User: What chemical problem does this site on a bacterial cytochrome c pose for a nanobody?

Model: The site combines helices bearing charged and polar side chains with a loop rich in glycine and alanine. A binder has to cover small residues and exposed backbone while giving polar groups partners to replace the water they lose. The structures and outcomes here all come from prediction, so real binding may differ.

User: These are the sequences, each numbered sequentially rather than by an antibody scheme.

Target: MKRVMFGVLLASCLPMLAWAEGEKAPEREVMKLAPEHETHVRYEMRGFLVSLQGINEALAKQDFEAVARYARQSGAQAPQAAPRGLGKALPPRFREMGSTTHAAFDQLAVDAATMGDTRVVLEQVSGIMKNCIQCHSAYRFGK

Starting nanobody: QVQLQESGGGLVQAGGSLRLSCAASGNTDSIKNAGWYRQAPGKEREFVAAILSNGNTIYADSVKGRFTISRDNAKNTVYLQMNSLKPEDTAVYYCASIYWGYWGQGTQVTVSS

Co-folded model of the target and the binder:
Amino acid sequence: MKRVMFGVLLASCLPMLAWAEGEKAPEREVMKLAPEHETHVRYEMRGFLVSLQGINEALAKQDFEAVARYARQSGAQAPQAAPRGLGKALPPRFREMGSTTHAAFDQLAVDAATMGDTRVVLEQVSGIMKNCIQCHSAYRFGK
Amino acid sequence: QVQLQESGGGLVQAGGSLRLSCAASGNTDSIKNAGWYRQAPGKEREFVAAILSNGNTIYADSVKGRFTISRDNAKNTVYLQMNSLKPEDTAVYYCASIYWGYWGQGTQVTVSS
């Protein structure tokens, strides 16, 4: 009678315990930037997502001209100039990783336009996204 | 701290040549990804050329075939060789540590017809 109902209830609790223990994120270095600098960095990060979305969409169509065009939007030819003093205000490693990310978009644009190779583009996208992961694991904005 | 100083600007006739230099100072890889931008009066700053850390070069369509960017890592210096100059090339030219907003005070290039 009551003994069969006790066995079923114990099995339903195990997933809740495992879920609760694994949620703490590591501490990240806080970047305290002037509002104009923070606004620009956030604009660039949104621009990276636009470029990645456009690259993937164009790649699915094998449109390597469009792949290159979307990649250039996040490289040296980006329409928004960095504000003065931004490089000095950034942590040196953040600045280096950001510079590497922009350069990787420019290299992707060159390679897409000259080689037209889906596998090469996918490898370069993967490398760019590893940079995104590393920065977002290490830094956050704050006061 | 990073400092970029341009030189080599001036007045030149259309069809002529100029070579711009950008000397970088400071204890950083300030020219690892370096470039040139220009701004004509009343216009937005525009990209001209870049040289990446792997040595690959990028040119705006308007200068491709006429301009050559190069870098001397031992001298921490970036160059822009400008050939077949046109009146439309008239601008203040800025050297940049591209991507991070380090750039110089600029050097004037004026191309007369």

Each round mutates the template, the best design so far. What does I58D in CDR2 do?

Model: I58D sends computed binding sharply down. The binder's Ile58 rests against the target's Asp106, and with aspartate the model finds no reliable complex. The snug nonpolar contact is probably missed, and setting one acid beside another may add repulsion.

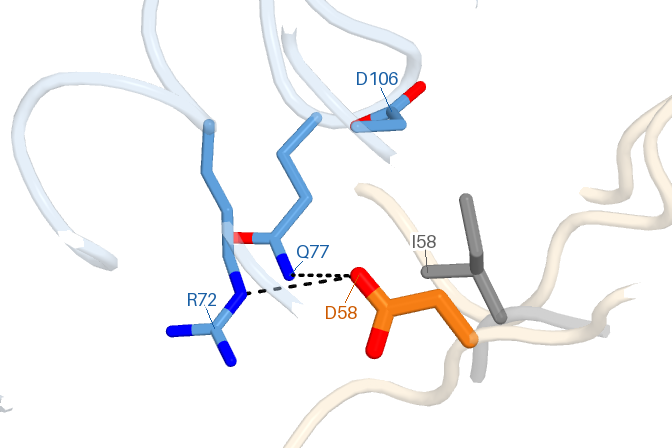
I58D near target Arg72, Gln77 and Asp106, with the old side chain gray, the new one orange and target residues blue. In every panel, a dashed line is a polar contact in that particular model; some don't hold up in repeat predictions, and the text doesn't count them.

User: What about Y99K in CDR3?

Model: With Y99K, the nanobody is predicted to bind far more weakly. Its Tyr99 lies across the target's Gly75, Ala76, Ser99, His102 and Ala103 and hydrogen bonds to Asp106. Lysine could in principle pair with that acid, but no convincing pose emerges, perhaps because a flexible chain cannot replace the ring.

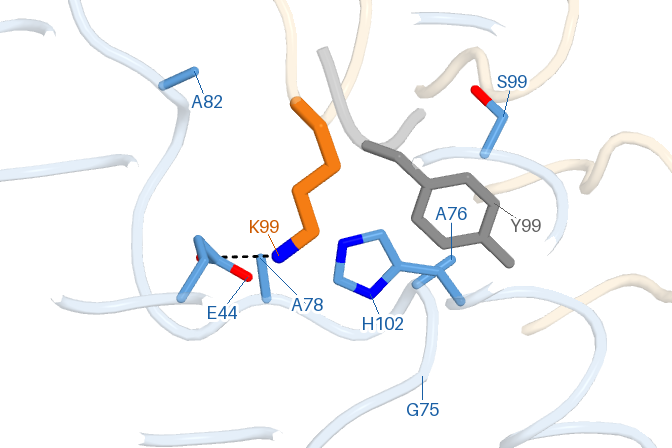
Y99K with target Gly75, Ala76, Ser99 and His102.

User: And Y99L?

Model: Y99L is expected to be a much weaker binder. Leucine is hydrophobic but lacks the flat face and the hydroxyl that reaches the target's Asp106. The placement becomes uncertain, suggesting that nonpolar bulk is not enough.

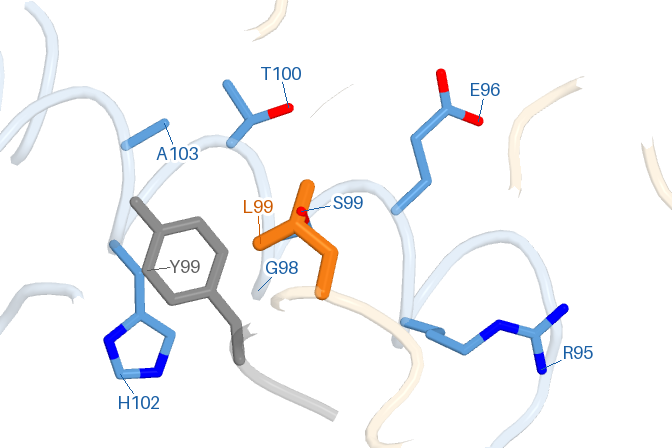
Y99L laid onto the template's pose, with target Ser99, His102 and Ala103.

User: How does the neighboring mutation W100Q fare?

Model: W100Q leaves computed binding about level, so the template stays. The binder's Trp100 touches the target's Leu86, Leu90, Phe94, Arg95, Gly98 and Ser99, with hydrogen bonds to the backbone of Gly87 and Arg95. Glutamine keeps only a contact with Arg95, and the binder's Arg45 leaves target Ala81. The contacts don't explain why so much loss costs so little.

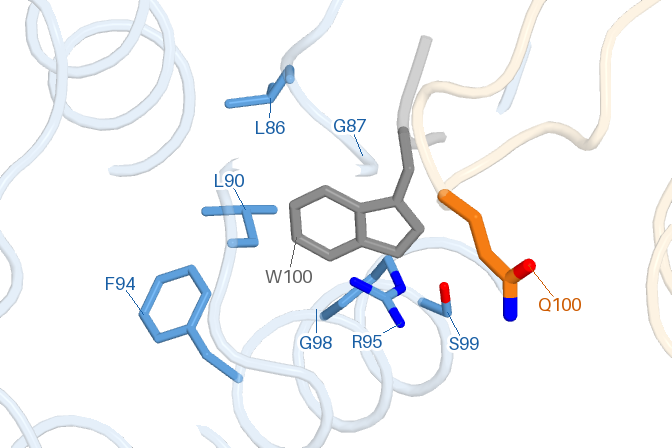
W100Q with target Leu86, Leu90, Phe94 and Arg95.

User: What happens with N54I in CDR2 together with Y99F?

Model: Computed binding falls steeply with N54I and Y99F, and no dependable pose remains. The binder loses the polar groups that bond Asn54 to target Gln107 and Tyr99 to target Asp106. This round cannot tell which loss matters.

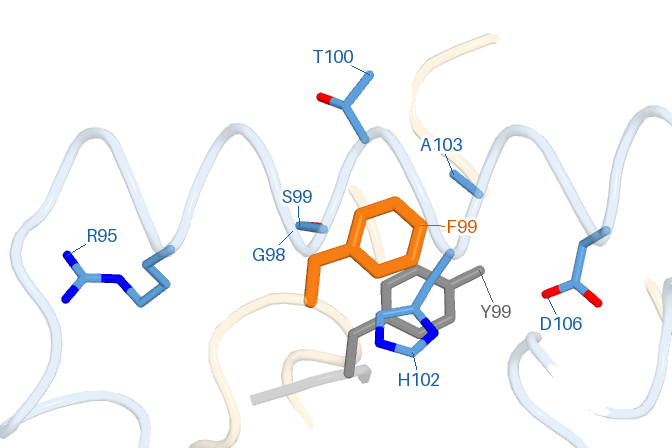
Y99F laid onto the template's pose, with target Ser99, His102, Ala103 and Asp106.

User: And I58P with Y102L in CDR3?

Model: The I58P and Y102L variant is predicted to bind much more weakly, with no clear docking. Proline may distort the binder's strand facing target Asp106, while leucine replaces a tyrosine that lies on target Gly87 and Lys88 and bonds to their backbone. Either could be responsible.

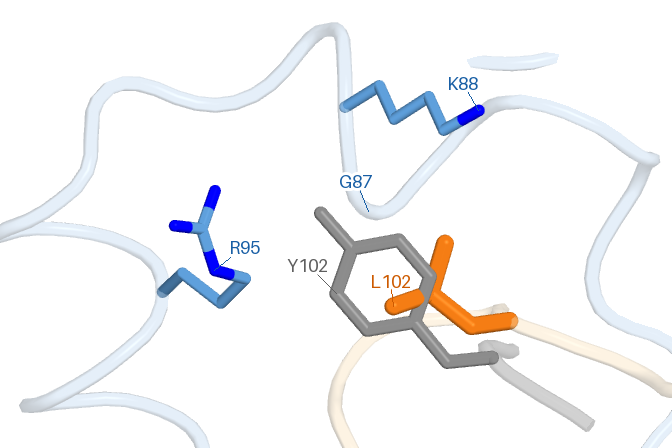
Y102L with target Gly87, Lys88 and Arg95.

User: What does G101N do in CDR3?

Model: G101N makes computed binding go up, and it becomes the template. The binder's glycine only grazes the target from Ala82 to Gly85, whereas asparagine settles against Ala82. The binder's framework residues Tyr37 and Trp103 also gain contact with target Gln80. In exchange, binder Arg45 leaves Ala81, Tyr99 leaves Gly75, and Trp100 loses its backbone bond to Gly87. The benefit may come from reseating the loop as much as from the new side chain.

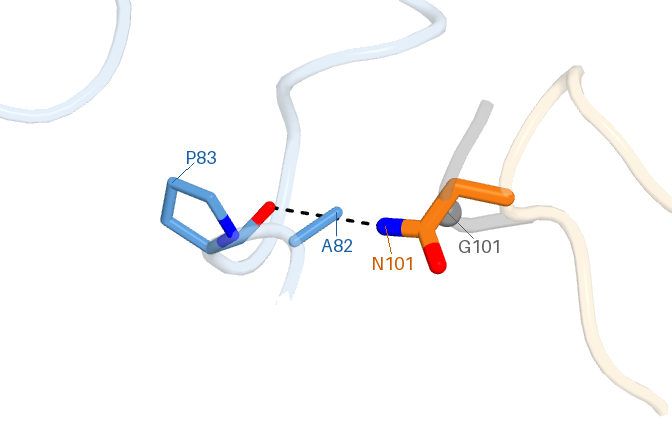
G101N with target Ala82 and Pro83.

User: How does Y99S do on this template?

Model: Y99S is expected to be a far weaker binder, and the model cannot place it reliably. Serine keeps a hydroxyl, but is probably too short to reach the target's Asp106 or cover Ala76, His102 and Ala103.

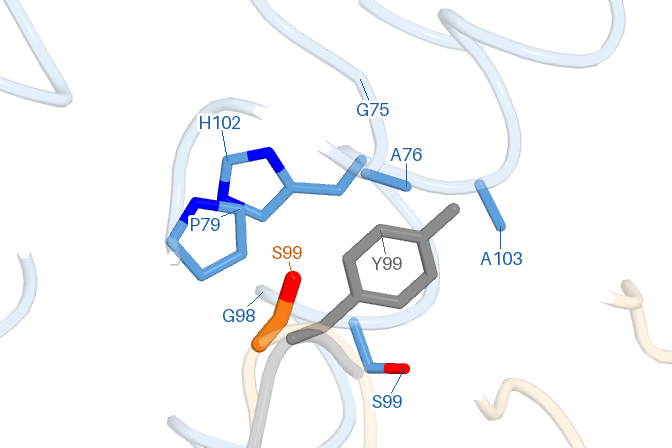
Y99S with target Ala76, Ser99, His102 and Ala103.

User: And Y99F by itself?

Model: Y99F alone drives computed binding far down, leaving no trustworthy pose. Phenylalanine keeps the ring and removes only the hydroxyl, which points to the hydrogen bond with target Asp106 as important. This mutation could also account for the earlier paired result, so the effect of N54I remains unknown.

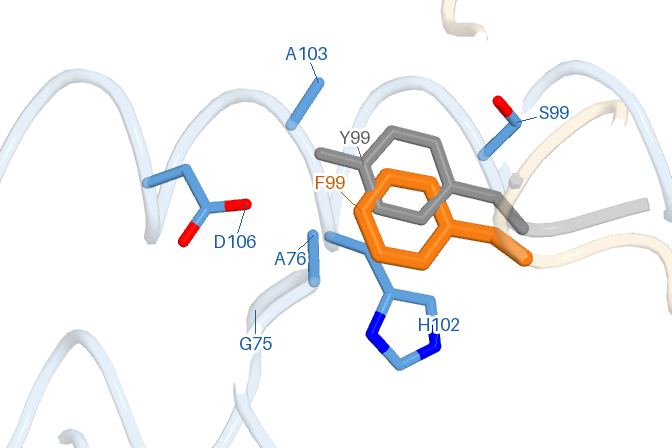
Y99F with target Ala76, His102, Ala103 and Asp106.

User: What about Y99R?

Model: With Y99R, the design is predicted to bind much more weakly. Arginine offers a planar, positive tip that might suit the target's Asp106, yet the complex is poorly defined. Tyrosine's geometry seems to matter more than an opposite charge.

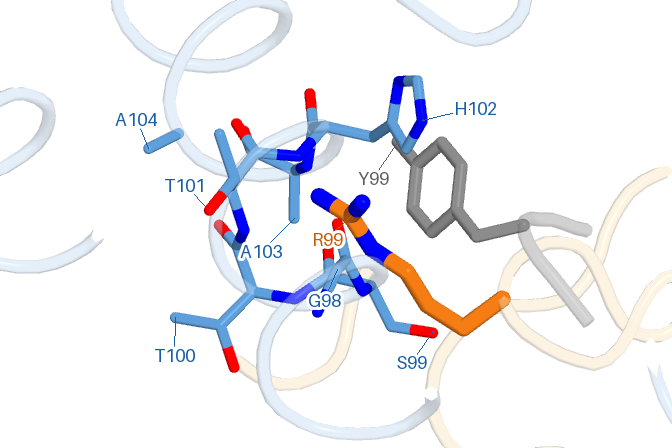
Y99R laid onto the template's pose, with target Ser99, His102 and Ala103.

User: What comes of I58N combined with Y99W?

Model: I58N with Y99W brings a large drop in computed binding and no credible pose. Asparagine makes a polar residue of the binder's Ile58, which now touches target Val110 as well as Asp106. Tryptophan is larger than tyrosine and holds its hydrogen bond donor elsewhere. Their effects cannot be separated.

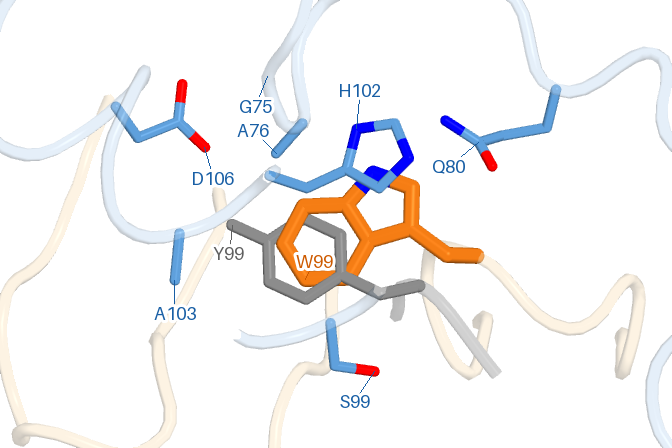
Y99W with target Ala76, His102, Ala103 and Asp106.

User: And I58Y?

Model: I58Y is expected to make a much weaker binder. Tyrosine still meets the target's Asp106 and Val110, and the binder even adds contacts from Ile98 to target Ala76 and from Tyr102 to target Gly87. These contacts don't account for the decline, though isoleucine's compact shape may simply fit better.

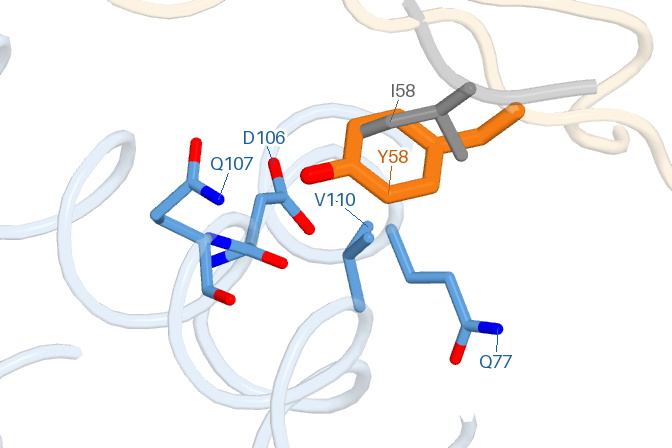
I58Y with target Gln77, Asp106, Gln107 and Val110.

User: What does K32D do in CDR1?

Model: Computed binding goes down heavily with K32D. The binder's Lys32 forms a salt bridge with the target's Glu96, and aspartate leaves the model without a settled pose. Losing that attraction is a likely cause, perhaps compounded by like charges facing each other.

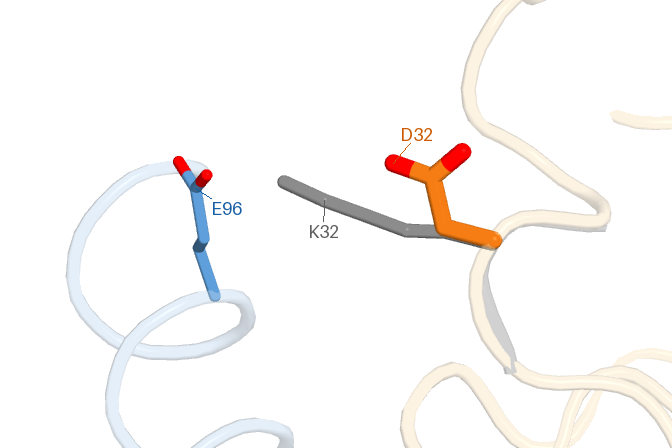
K32D laid onto the template's pose, with target Glu96.

User: How about Y102D?

Model: Y102D is predicted to bind more tightly and becomes the template. By this stage the binder's Tyr102 only brushes target Gly87, Lys88 and Arg95, and aspartate makes no lasting contact. Elsewhere, binder Tyr99 regains target Gly75 and bonds to the backbone of Ala103, while binder Trp100 gains contact with Leu86. The gain looks indirect, perhaps from the loop settling or from a general attraction to the target's nearby positive charges.

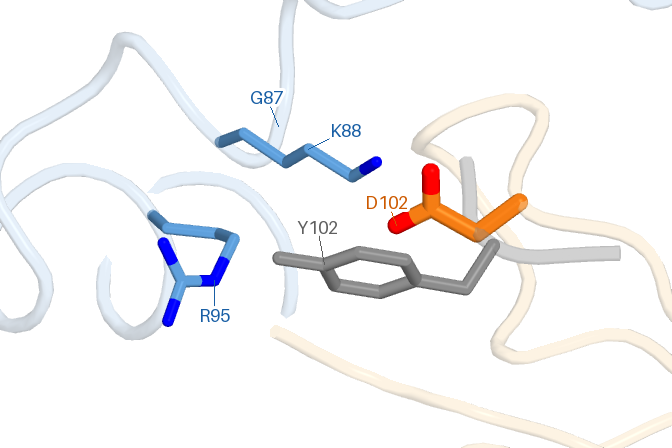
Y102D with target Gly87, Lys88 and Arg95.

User: What about L52K in CDR2 along with W100Q?

Model: Together, L52K and W100Q give what is expected to be a far weaker binder, with no reliable placement. The binder's Leu52 sits at the fringe of target Ala103, Asp106 and Gln107, and its Trp100 touches Leu86, Leu90, Arg95 and Gly98 and bonds to Ser99. Since W100Q was neutral earlier, suspicion falls on the lysine, but the template has changed, so that is uncertain.

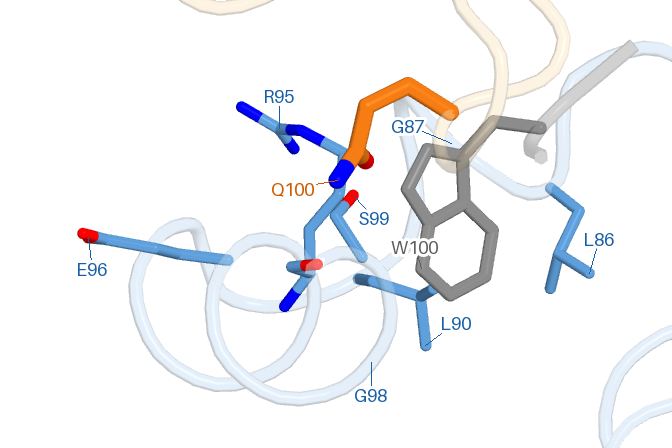
W100Q laid onto the template's pose, with target Leu86, Leu90, Arg95 and Ser99.

User: And N54Y?

Model: N54Y lowers computed binding greatly. The binder's Asn54 now only skims target Gln107. Tyrosine reaches target Ala103 and Ala104, but binder Tyr37 and Trp103 both lose target Gln80. The ring may gain its local contacts by tilting the framework away.

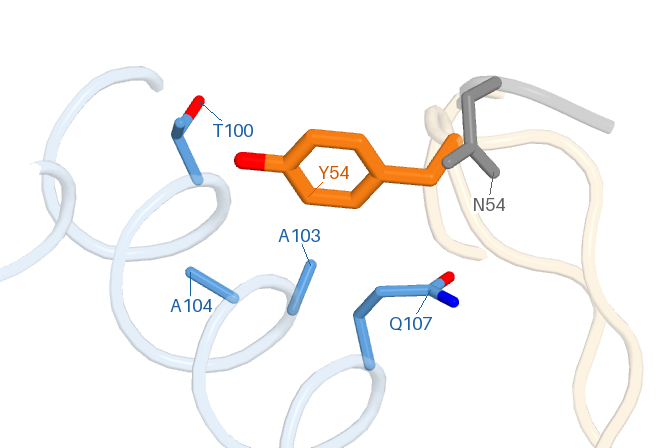
N54Y with target Thr100, Ala103, Ala104 and Gln107.

User: What do N56T in CDR2 and I98D in CDR3 do together?

Model: With N56T and I98D, the nanobody is predicted to bind far more tightly, and this becomes the template. The binder's Thr56 keeps asparagine's hydrogen bond to target Gln107 and adds close contact with Gln107 and Val110, as suits a side chain with both a hydroxyl and a methyl. Binder position 98 stays peripheral, going from a glancing contact with target Ala76 to one with Ser99.

The pose also moves. Binder Tyr99 presses against target Asp106 but loses its bond to Ala103, Trp100 trades Leu86 and Leu90 for Ala76, and Asn101 meets Arg95. Neither mutation is tested alone, so the credit belongs to the pair.

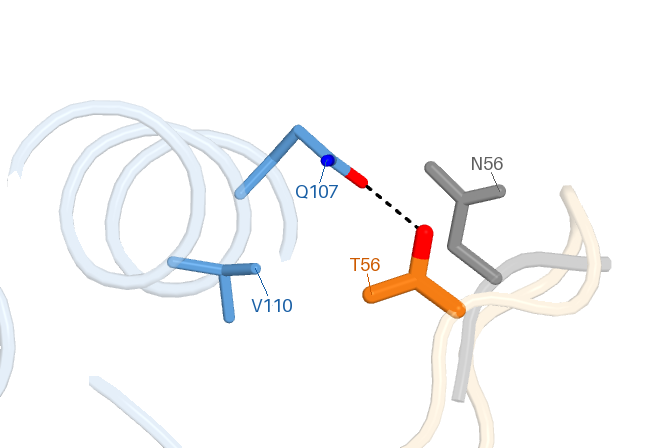
N56T with target Gln107 and Val110.

User: What does K32G do?

Model: K32G takes computed binding a long way down. Glycine cannot keep the salt bridge to target Glu96, and the binder shifts, loosening Thr56 from target Gln107, Tyr99 from Asp106 and Asn101 from Arg95. As glycine brings no opposing charge, the lysine itself appears to help hold the pose.

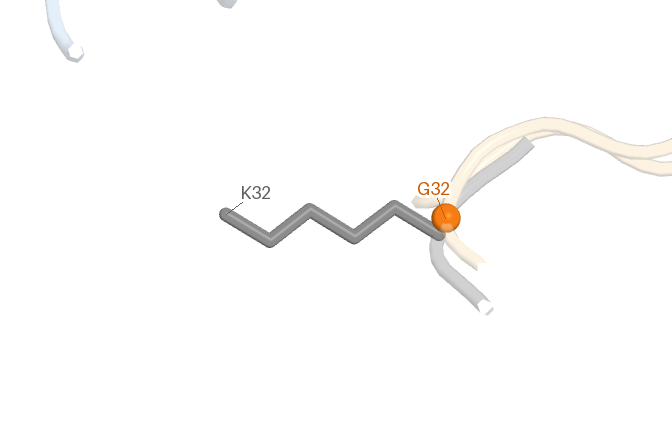
K32G with the old binder laid onto the new pose, and no target residue near enough to draw.

User: Which design comes out best overall?

Model: The one carrying G101N, Y102D, N56T and I98D, which is predicted to bind far more tightly than the start and has a confidently modelled interface.

Its sequence: QVQLQESGGGLVQAGGSLRLSCAASGNTDSIKNAGWYRQAPGKEREFVAAILSNGTTIYADSVKGRFTISRDNAKNTVYLQMNSLKPEDTAVYYCASDYWNDWGQGTQVTVSS

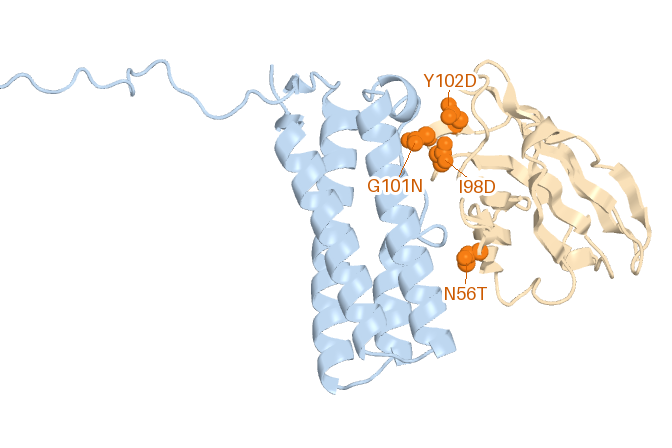
The whole final complex, with the target pale blue, the binder pale orange and side chains that differ from the start as orange spheres.

User: So what does this target want from a binder?

Model: The predictions favor tyrosine at binder position 99, with its ring across the target's Gly75, Ala76, Ser99, His102 and Ala103 and its hydroxyl on Asp106. They also favor lysine at 32 for target Glu96, and isoleucine at 58 against Asp106 and Val110. Small polar residues at 54 and 56 hydrogen bond to target Gln107, with threonine at 56 favored in company with aspartate at 98. Binder Tyr37, Phe47 and Trp103 cover the target loop at Ala76, Gln77 and Gln80.

The rest of CDR3 has more latitude, with asparagine preferred at 101, aspartate at 102, and glutamine tolerated at 100 in the starting design. The predictions argue against replacing Tyr99 even with phenylalanine, removing or reversing the charge at 32, putting an acid at 58, or adding a bulky ring at 54 or 58.